The target was a DUF4279 domain-containing protein: MNKTKVKVEFVIVGDEFNPGLVTEKLQINPNEYWVKGDDIKGRNIKRKDSCWIIGTEYEESSDINNQIIKVLNKIQDKKSNLCELGEYFNLEYILLIIINIEENEKPAIYFENEVIQFMNDIKGKIDIDLYIF

The starting binder was a nanobody, numbered sequentially along its chain: EVQLVESGGGVVQPGGSLRLSCAASGFTLSLDDMYWYRQAAGIERELIAAILSNGDSRYVDSVKGRFTISRDNSENTMYLQMNSLRAEDTGLYYCARKDHRAKWFGGDDGIIWGQGTLVTVSS

Backbone model:
């Protein structure tokens, strides 16, 4: 079958903020969150930043936009809230795209104008982590 | 401190087998995506296999069907079983831990490497 997998996450990171406030403001429960000072599971170090994350699991994919839109649909009507939170707490927004290409089955990799504009408006960054098997 | 220590390298005939180990300390191996890379002389390190945090494994074409990646969570150790070895498999083999998010946070490197273990396939 198609071995190529894609995972997309929207990551909110900041030095010090309460992820519970993000959840409340956005009305979205995160897949994962932590606060500065939390123990890192399975490691002998503590978190130096706070974080709030939503995303997909690894999914078979021929087009990264299939996963991007699942994430974007959750936050696209939250732009003003994200801008407000980002300004007040000095947050960074990252759209993290992890692509595991297998059997030369390259997915389509491109960004729709809507995605570009959304990320620009919130002063976010797009990060692609690509592995070719 | 976070460390990866490879072992199990050696000299083997073409067609032979070796099993490499990657022992992790300072973190729980199964919570991260883990990788094997190799480096032949004069060439960049190349990705050869991965075992993802969800348990899925991946292989590049040149090793598919011959190499098997696995892990033993109770030993906090990852393995690479290498069968049907060829001369072109000769190189220094590294394990690596990747936290895809960590470059966005202070205090944690996104990738941790072991020191490598040498595999020589001699004819």
């Amino acid at each position: 079958m198609n071995k190529t997998k894609v995972k997309v996450e929207f990551v909110i990171v900041g030095d010090e903020f309460n992820p519970g406030l993000v959840t409340e403001k956005l009305q979205i429960n995160p897949n994962e969150y932590w606060v500065k000072g939390d123990d890192i599971k399975g490691r002998n170090i503590k978190r130096k930043d706070s974080c709030w994350i939503i995303g997909t699991e690894y999914e078979e994919s021929s087009d990264i936009n299939n996963q991007i839109i699942k994430v974007l649909n959750k936050i696209q009507d939250k732009k003003s809230n994200l801008c407000e939170l980002g300004e007040y707490f000095n947050l960074e927004y990252i759209l993290l795209i992890i692509i595991n290409i297998e059997e030369n089955e390259k997915p389509a990799i491109y960004f729709e104008n809507e995605v570009i504009q959304f990320m620009n408006d919130i002063k976010g960054k797009i990060d692609i982590d690509l592995y070719i098997f | 401190e976070v460390q990866l220590v490879e072992s199990g390298g050696g000299v083997v005939q073409p067609g032979g087998s070796l099993r490499l180990s990657c022992a992790a300390s300072g973190f729980t191996l199964s919570l991260d995506d883990m990788y094997w890379y190799r480096q032949a002389a004069g060439i960049e390190r190349e990705l050869i296999a991965a075992i993802l945090s969800n348990g899925d494994s991946r292989y590049v074409d040149s090793v598919k069907g011959r190499f098997t990646i696995s892990r033993d969570n109770s030993e906090n150790t990852m393995y690479l079983q290498m069968n049907s070895l060829r001369a072109e498999d000769t190189g220094l083999y590294y394990c690596a831990r990747k936290d895809h998010r960590a470059k966005w946070f202070g205090g944690d490197d996104g990738i941790i490497w072991g020191q490598g273990t040498l595999v020589t396939v001699s004819s």

All structures and binding effects described here were predicted by computation, not measured.

The first mutant changed glycine 107 to tyrosine in the binder's CDR3, and was predicted to be harmless but no improvement. Glycine had only grazed the target's Ile45 and Lys48, whereas tyrosine packed against them and Ile40. Elsewhere, binder Leu47 lost contact with target Tyr131, possibly offsetting the gain. The starting design remained the incumbent, the best design so far.

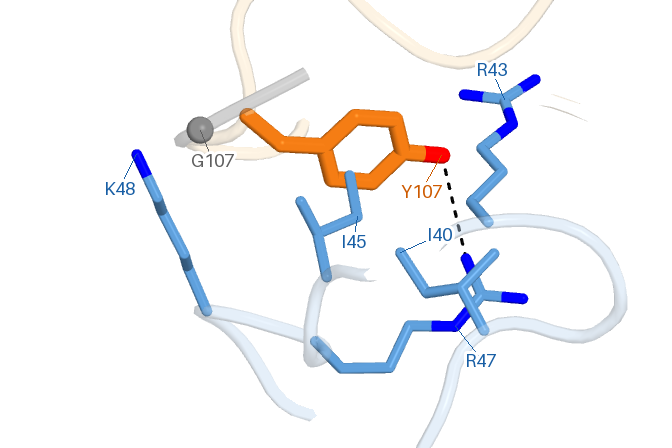
Glycine 107 to tyrosine, with the old side chain gray, the new one orange, and target residues, including Ile40, Ile45 and Lys48, blue. Each close-up shows one of several predicted models, with close polar atoms joined by dashes; only those that persist from model to model count as bonds in the text.

Changing leucine 31 to isoleucine in CDR1 and phenylalanine 105 to serine in CDR3 was predicted to be neutral, so neither edit was kept. Position 31 loosened its contact with target Lys41. Serine exchanged phenylalanine's packing against target Val11, Val13, Trp34 and Cys51 for a hydrogen bond to Asp49, suggesting that the aromatic ring was dispensable.

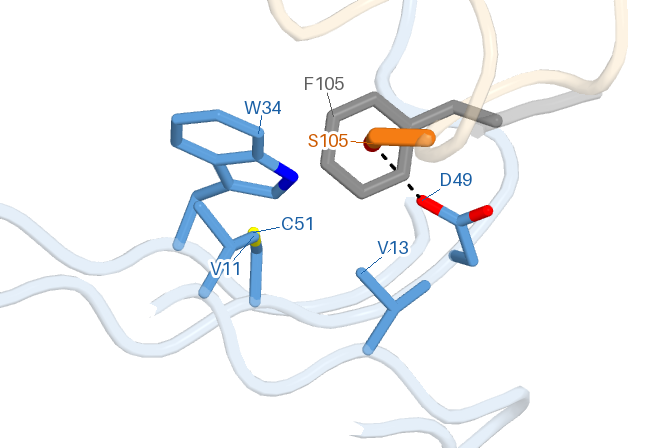
Phenylalanine 105 to serine, with target Val11, Val13, Trp34, Asp49 and Cys51.

Aspartate 32 to arginine in CDR1, paired with aspartate 99 to arginine in CDR3, was predicted to be very harmful. Binder Asp32 had formed a salt bridge with target Arg43, and Asp99 had lain close to it. The rejected mutant could not be placed reliably on the target, so repulsion among the arginines was a plausible but unconfirmed cause.

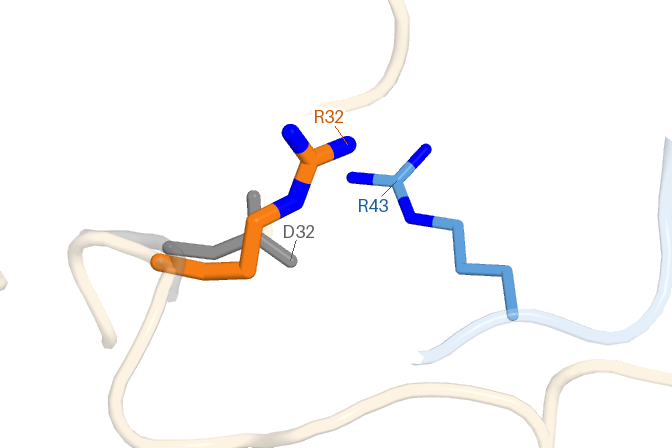
Aspartate 32 to arginine beside target Arg43, with the mutant laid onto the incumbent's pose.

On its own, phenylalanine 105 to leucine was predicted to be helpful, and this mutant became the incumbent. Leucine kept the packing against target Val13 and Trp34 while giving up Val11 and Cys51, and binder Lys98 gained contact with target Tyr131. A smaller side chain that was still hydrophobic may have fitted this patch more comfortably.

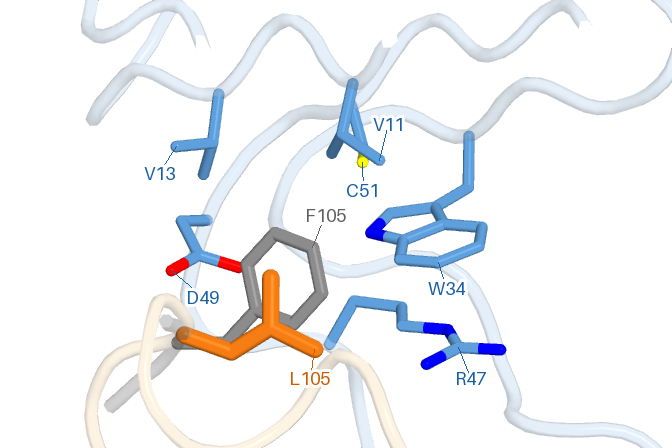
Phenylalanine 105 to leucine, with target Val11, Val13, Trp34 and Cys51.

The CDR3 edit aspartate 108 to leucine made no appreciable difference to the prediction and was dropped. A salt bridge with target Arg43 gave way to glancing contacts with Ile40, Arg43, Ile45 and Arg47. That bridge apparently contributed little, as is common for charge pairs on loops.

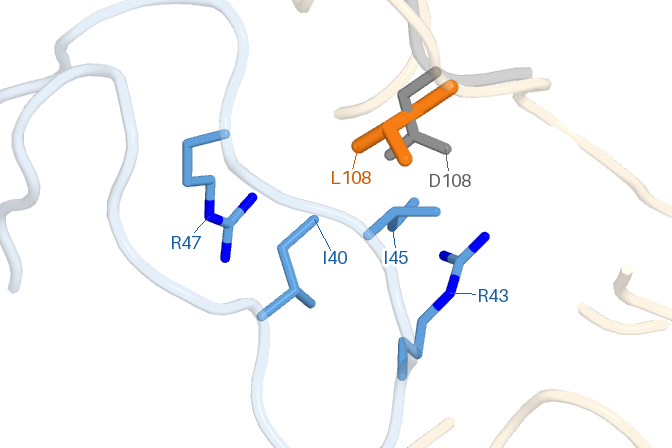
Aspartate 108 to leucine, with target Ile40, Arg43, Ile45 and Arg47.

The next mutant combined tyrosine 35 to phenylalanine in CDR1 with glycine 107 to glutamine, and was predicted to be harmless without displacing the incumbent. Either ring at position 35 rested against target Tyr131, so the hydroxyl seemed unnecessary. Where glycine had brushed target Lys48, glutamine packed against Ile40, Arg47 and Lys48 and hydrogen-bonded to the Lys46 backbone. Extra contact with this loop again brought no evident benefit.

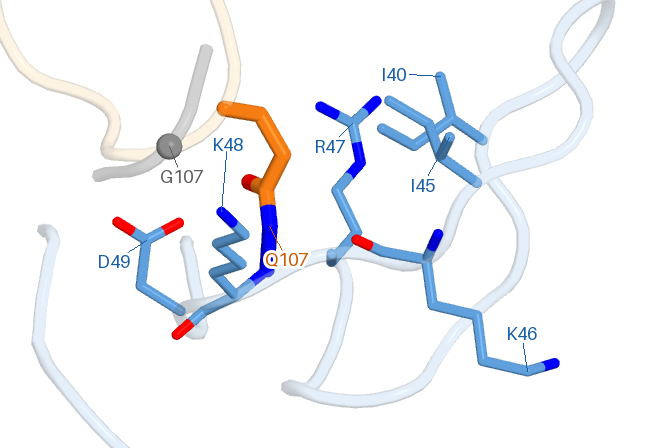
Glycine 107 to glutamine, with target Ile40, Lys46, Arg47 and Lys48.

Together, histidine 100 to proline and glycine 106 to lysine, both in CDR3, were predicted to be helpful and were carried forward. Histidine had contacted target Ile98 and Tyr131 and hydrogen-bonded to Asp129; proline instead lay against Leu96, Ile98 and Asp129, a partly hydrophobic strand surface that may suit its compact ring. Lysine retained the backbone hydrogen bond to target Asp49 and added a salt bridge with Asp15. Either edit could have supplied the gain, which came although binder Lys98 lost a hydrogen bond to target Tyr131 and binder Asp108 its bridge to target Arg43.

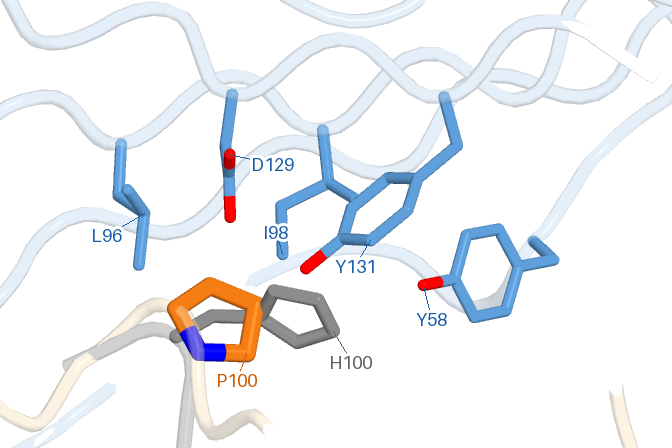
Histidine 100 to proline, with target Leu96, Ile98, Asp129 and Tyr131.

For glycine 26 to glutamate in CDR1 with lysine 106 to arginine, the predicted effect was neutral, and the incumbent stood. Glutamate hydrogen-bonded to target Asn44, where glycine had only skimmed Gly42 and Arg43. Arginine preserved the links to target Asp15 and Asp49 but approached the like-charged Lys36, which may have cancelled any benefit.

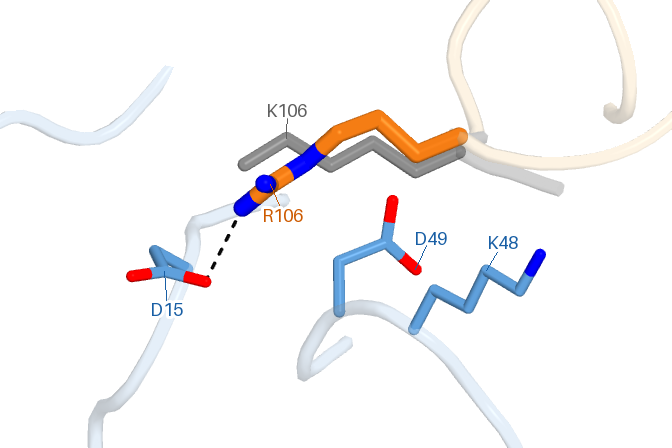
Lysine 106 to arginine, with target Asp15, Lys48 and Asp49.

Tyrosine 35 to phenylalanine, now with lysine 98 to arginine in CDR3, was predicted to be harmless but offered no advantage and was not retained. Phenylalanine still met target Tyr131. Arginine reproduced lysine's salt bridge with target Asp129 and its packing against Tyr131, adding a hydrogen bond to the latter. These conservative edits appeared to preserve the chemistry that mattered.

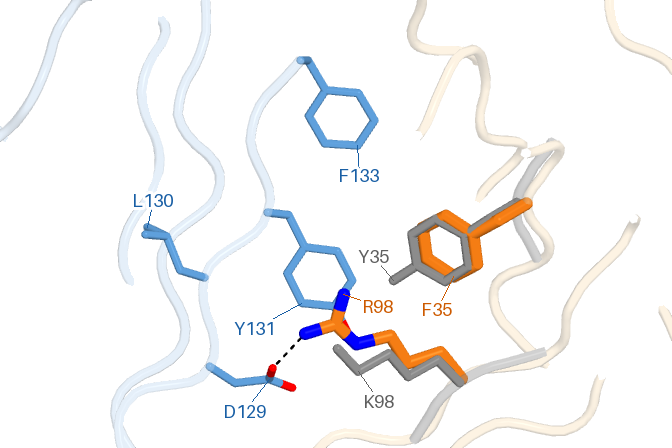
Lysine 98 to arginine and tyrosine 35 to phenylalanine, with target Asp129, Tyr131 and Phe133.

The single CDR3 edit tryptophan 104 to lysine was predicted to be severely harmful and was rejected. Tryptophan had spread across target Ile94, Lys125 and Asp127, hydrogen-bonding to the aspartate. Lysine still reached Ile94 and formed a salt bridge with Asp127, but lost Lys125, while binder Lys106 lost its bridge to target Asp15. A complementary charge was apparently a poor substitute for the broad indole ring.

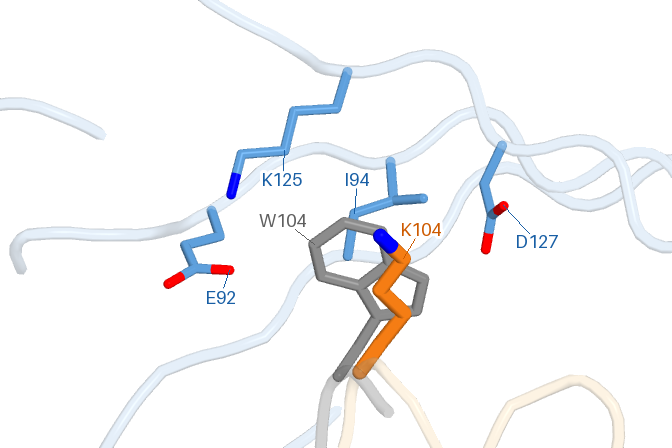
Tryptophan 104 to lysine, with target Ile94, Lys125 and Asp127.

A mutant carrying leucine 31 to asparagine, tyrosine 35 to phenylalanine and lysine 98 to arginine was predicted to be harmful and was discarded. The latter two edits repeated the contacts they had made as a harmless pair, which pointed to position 31. Asparagine scarcely reached target Lys41, against which leucine had packed. Isoleucine had also loosened that contact in a neutral mutant, however, so the loss of hydrophobic character may have mattered more.

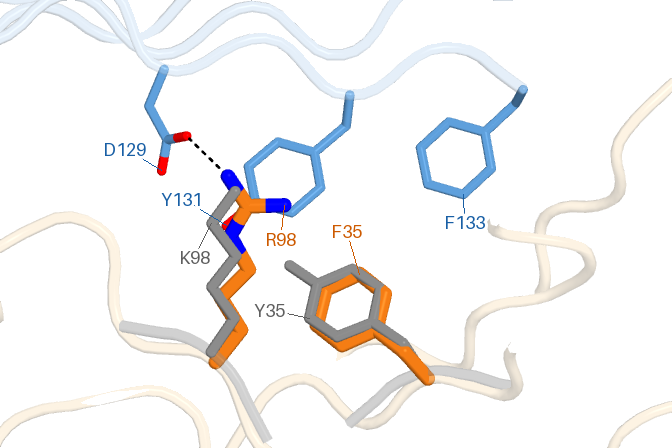
Lysine 98 to arginine and tyrosine 35 to phenylalanine, beside target Asp129, Tyr131 and Phe133.

Phenylalanine 27 to methionine in CDR1 came with arginine 58 to asparagine and tyrosine 59 to histidine in CDR2. The set was predicted to be helpful and entered the incumbent. Arginine had bridged to target Glu102 but sat near the positive Lys5; asparagine hydrogen-bonded to Glu102 and kept the packing against Phe133. Relief of repulsion was a plausible benefit, particularly as binder Asp56 gained a salt bridge with target Lys5, although no edit was tested alone. Position 27 lost its packing against target Arg43, which binder Val2 took up, and position 59 stayed peripheral. Binder Leu52 also gained contact with target Tyr58, while binder Lys106 lost its bridge to target Asp15.

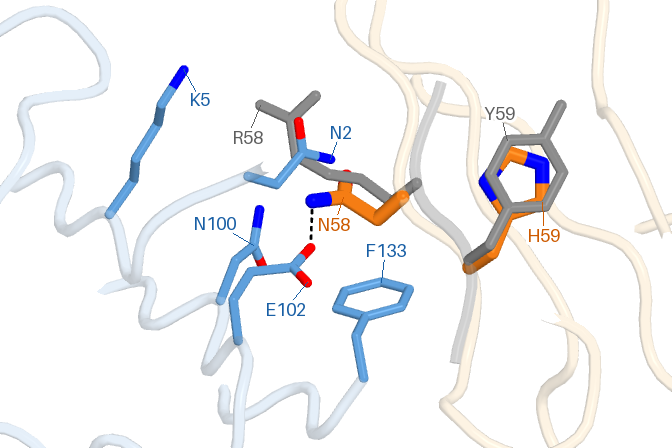
Arginine 58 to asparagine and tyrosine 59 to histidine, with target Lys5, Glu102 and Phe133.

Changing asparagine 58 to lysine and proline 100 to histidine was predicted to be harmful, leaving the incumbent in place. Lysine replaced the hydrogen bond to target Glu102 with a salt bridge. Histidine recovered its hydrogen bond to target Asp129 but left Leu96, and binder Lys98 lost its packing against target Tyr131. The result was consistent with a preference for uncharged asparagine, for proline or for both, without separating them.

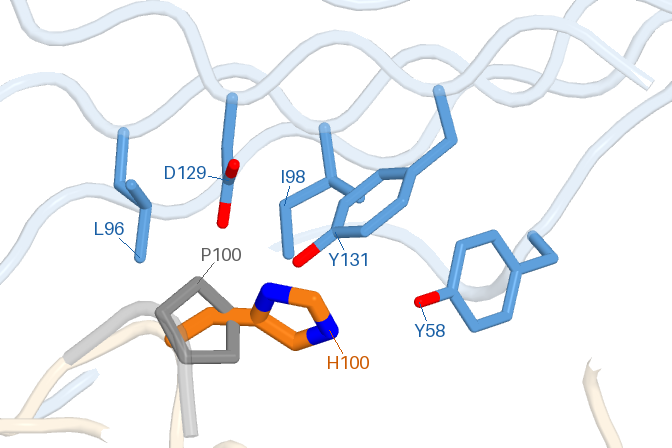
Proline 100 to histidine, with target Leu96, Ile98, Asp129 and Tyr131.

Within CDR2, leucine 52 to asparagine plus asparagine 58 to valine was predicted to do harm and was set aside. Position 52 lost its packing against target Tyr58 and found no stable replacement. Valine still lay against target Glu102 and Phe133, but its side chain could not hydrogen-bond, and binder Ser57 lost a backbone hydrogen bond to target Asn2. Any of these losses could have contributed.

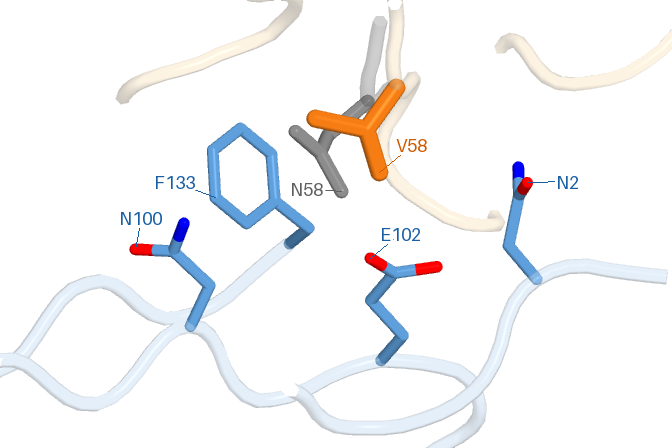
Asparagine 58 to valine, with target Asn2, Glu102 and Phe133.

Alanine 50 to serine and leucine 52 to phenylalanine in CDR2, with arginine 101 to threonine in CDR3, were predicted to be highly harmful and were not kept. In the incumbent, Ala50 had met target Phe133 and Leu52 target Tyr58, while Arg101 had formed salt bridges with target Glu9 and Glu32 and lain against Ile53. Short, uncharged threonine could not supply those bridges, but the mutant had no reliable modelled placement, and the CDR2 edits may have shared the blame.

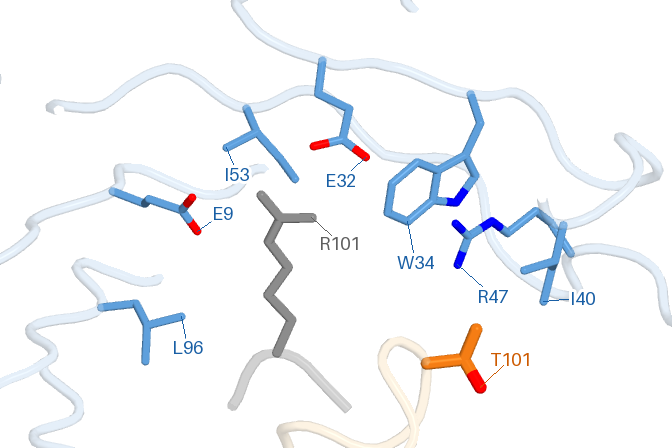
Arginine 101 to threonine near target Glu9, Glu32 and Ile53, with the mutant laid onto the incumbent's pose.

When methionine 27 to phenylalanine, proline 100 to histidine and tryptophan 104 to leucine were combined, the predicted harm was large, and the incumbent stayed. Phenylalanine made closer contact with target Gly42, and histidine again abandoned Leu96. Leucine reached target Val11, Ile94 and Asp127 but lacked tryptophan's hydrogen bond and its contact with Lys125. The CDR3 edits seemed the likelier causes, given the earlier mutants at those positions.

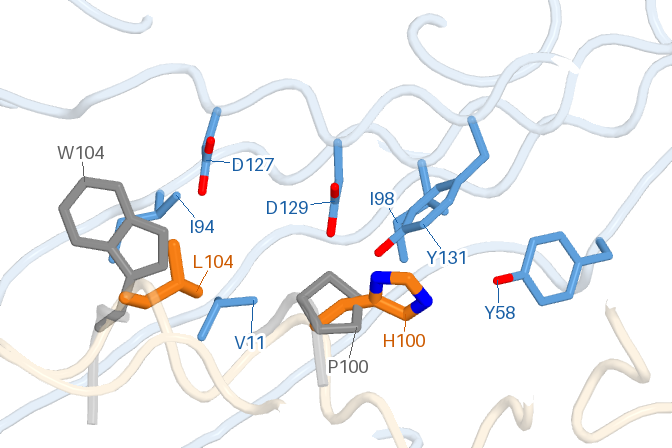
Proline 100 to histidine and tryptophan 104 to leucine, with target Val11, Ile94, Ile98, Asp127 and Asp129.

Serine 57 to threonine in CDR2, together with tryptophan 104 to leucine, was predicted to be harmful and was rejected. Position 57 lost its backbone hydrogen bond to target Asn2 and only brushed Glu102. Leucine packed against target Val11 and Ile94 but relinquished Lys125 and Asp127. Although the edits were not separated, hydrophobicity alone again seemed insufficient at position 104.

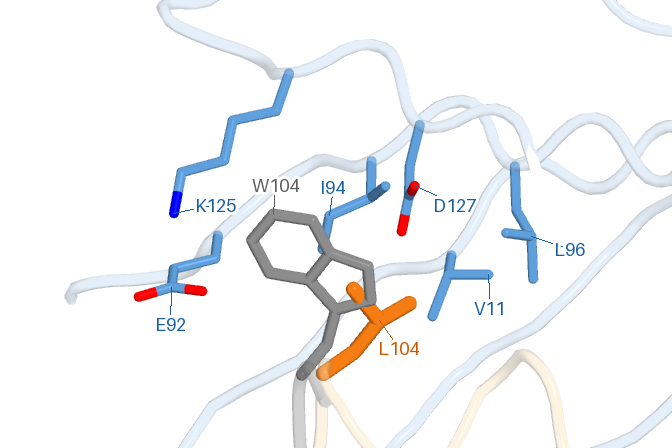
Tryptophan 104 to leucine, with target Val11, Ile94, Lys125 and Asp127.

The best design overall carried Met27, Asn58, His59, Pro100, Leu105 and Lys106. It had a confidently modelled interface and was predicted to be far better than the start: EVQLVESGGGVVQPGGSLRLSCAASGMTLSLDDMYWYRQAAGIERELIAAILSNGDSNHVDSVKGRFTISRDNSENTMYLQMNSLRAEDTGLYYCARKDPRAKWLKGDDGIIWGQGTLVTVSS

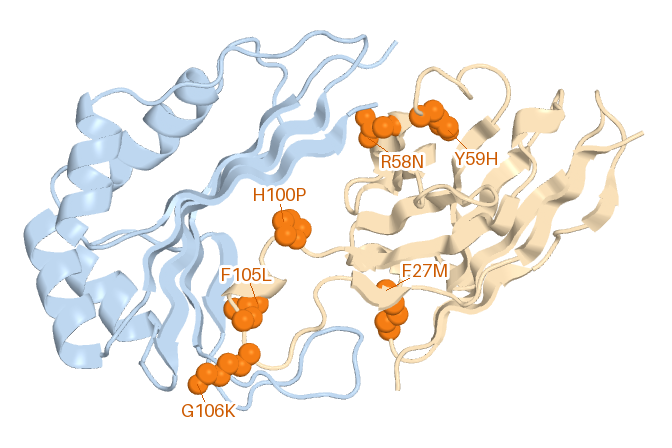
The whole final complex, with the target pale blue, the binder pale orange and the side chains that differ from the start as orange spheres.

The predictions favored a binder whose CDR3 covered the target's strands with both nonpolar surface and matched polar groups. The clearest preferences were tryptophan at 104, against target Ile94, Lys125 and Asp127, and leucine rather than phenylalanine at 105, against target Val13 and Trp34. Combined edits gave less direct support to binder Arg101 by target Glu9 and Glu32, and to binder Pro100 on target Leu96 and Ile98, accompanied by lysine at binder position 106.

Outside CDR3, they favored a hydrophobic residue at 31 near target Lys41 and, more tentatively, leucine at 52 against target Tyr58 and an uncharged hydrogen-bonding side chain at 58 beside target Glu102. Binder positions 35 and 98 tolerated conservative edits, while larger residues at 107 and leucine at 108 added nothing evident. The changes to avoid, on these predictions, were replacing the binder's Trp104, altering its Arg101 along with the nonpolar contacts of CDR2, and placing arginines together at 32 and 99 beside the target's Arg43.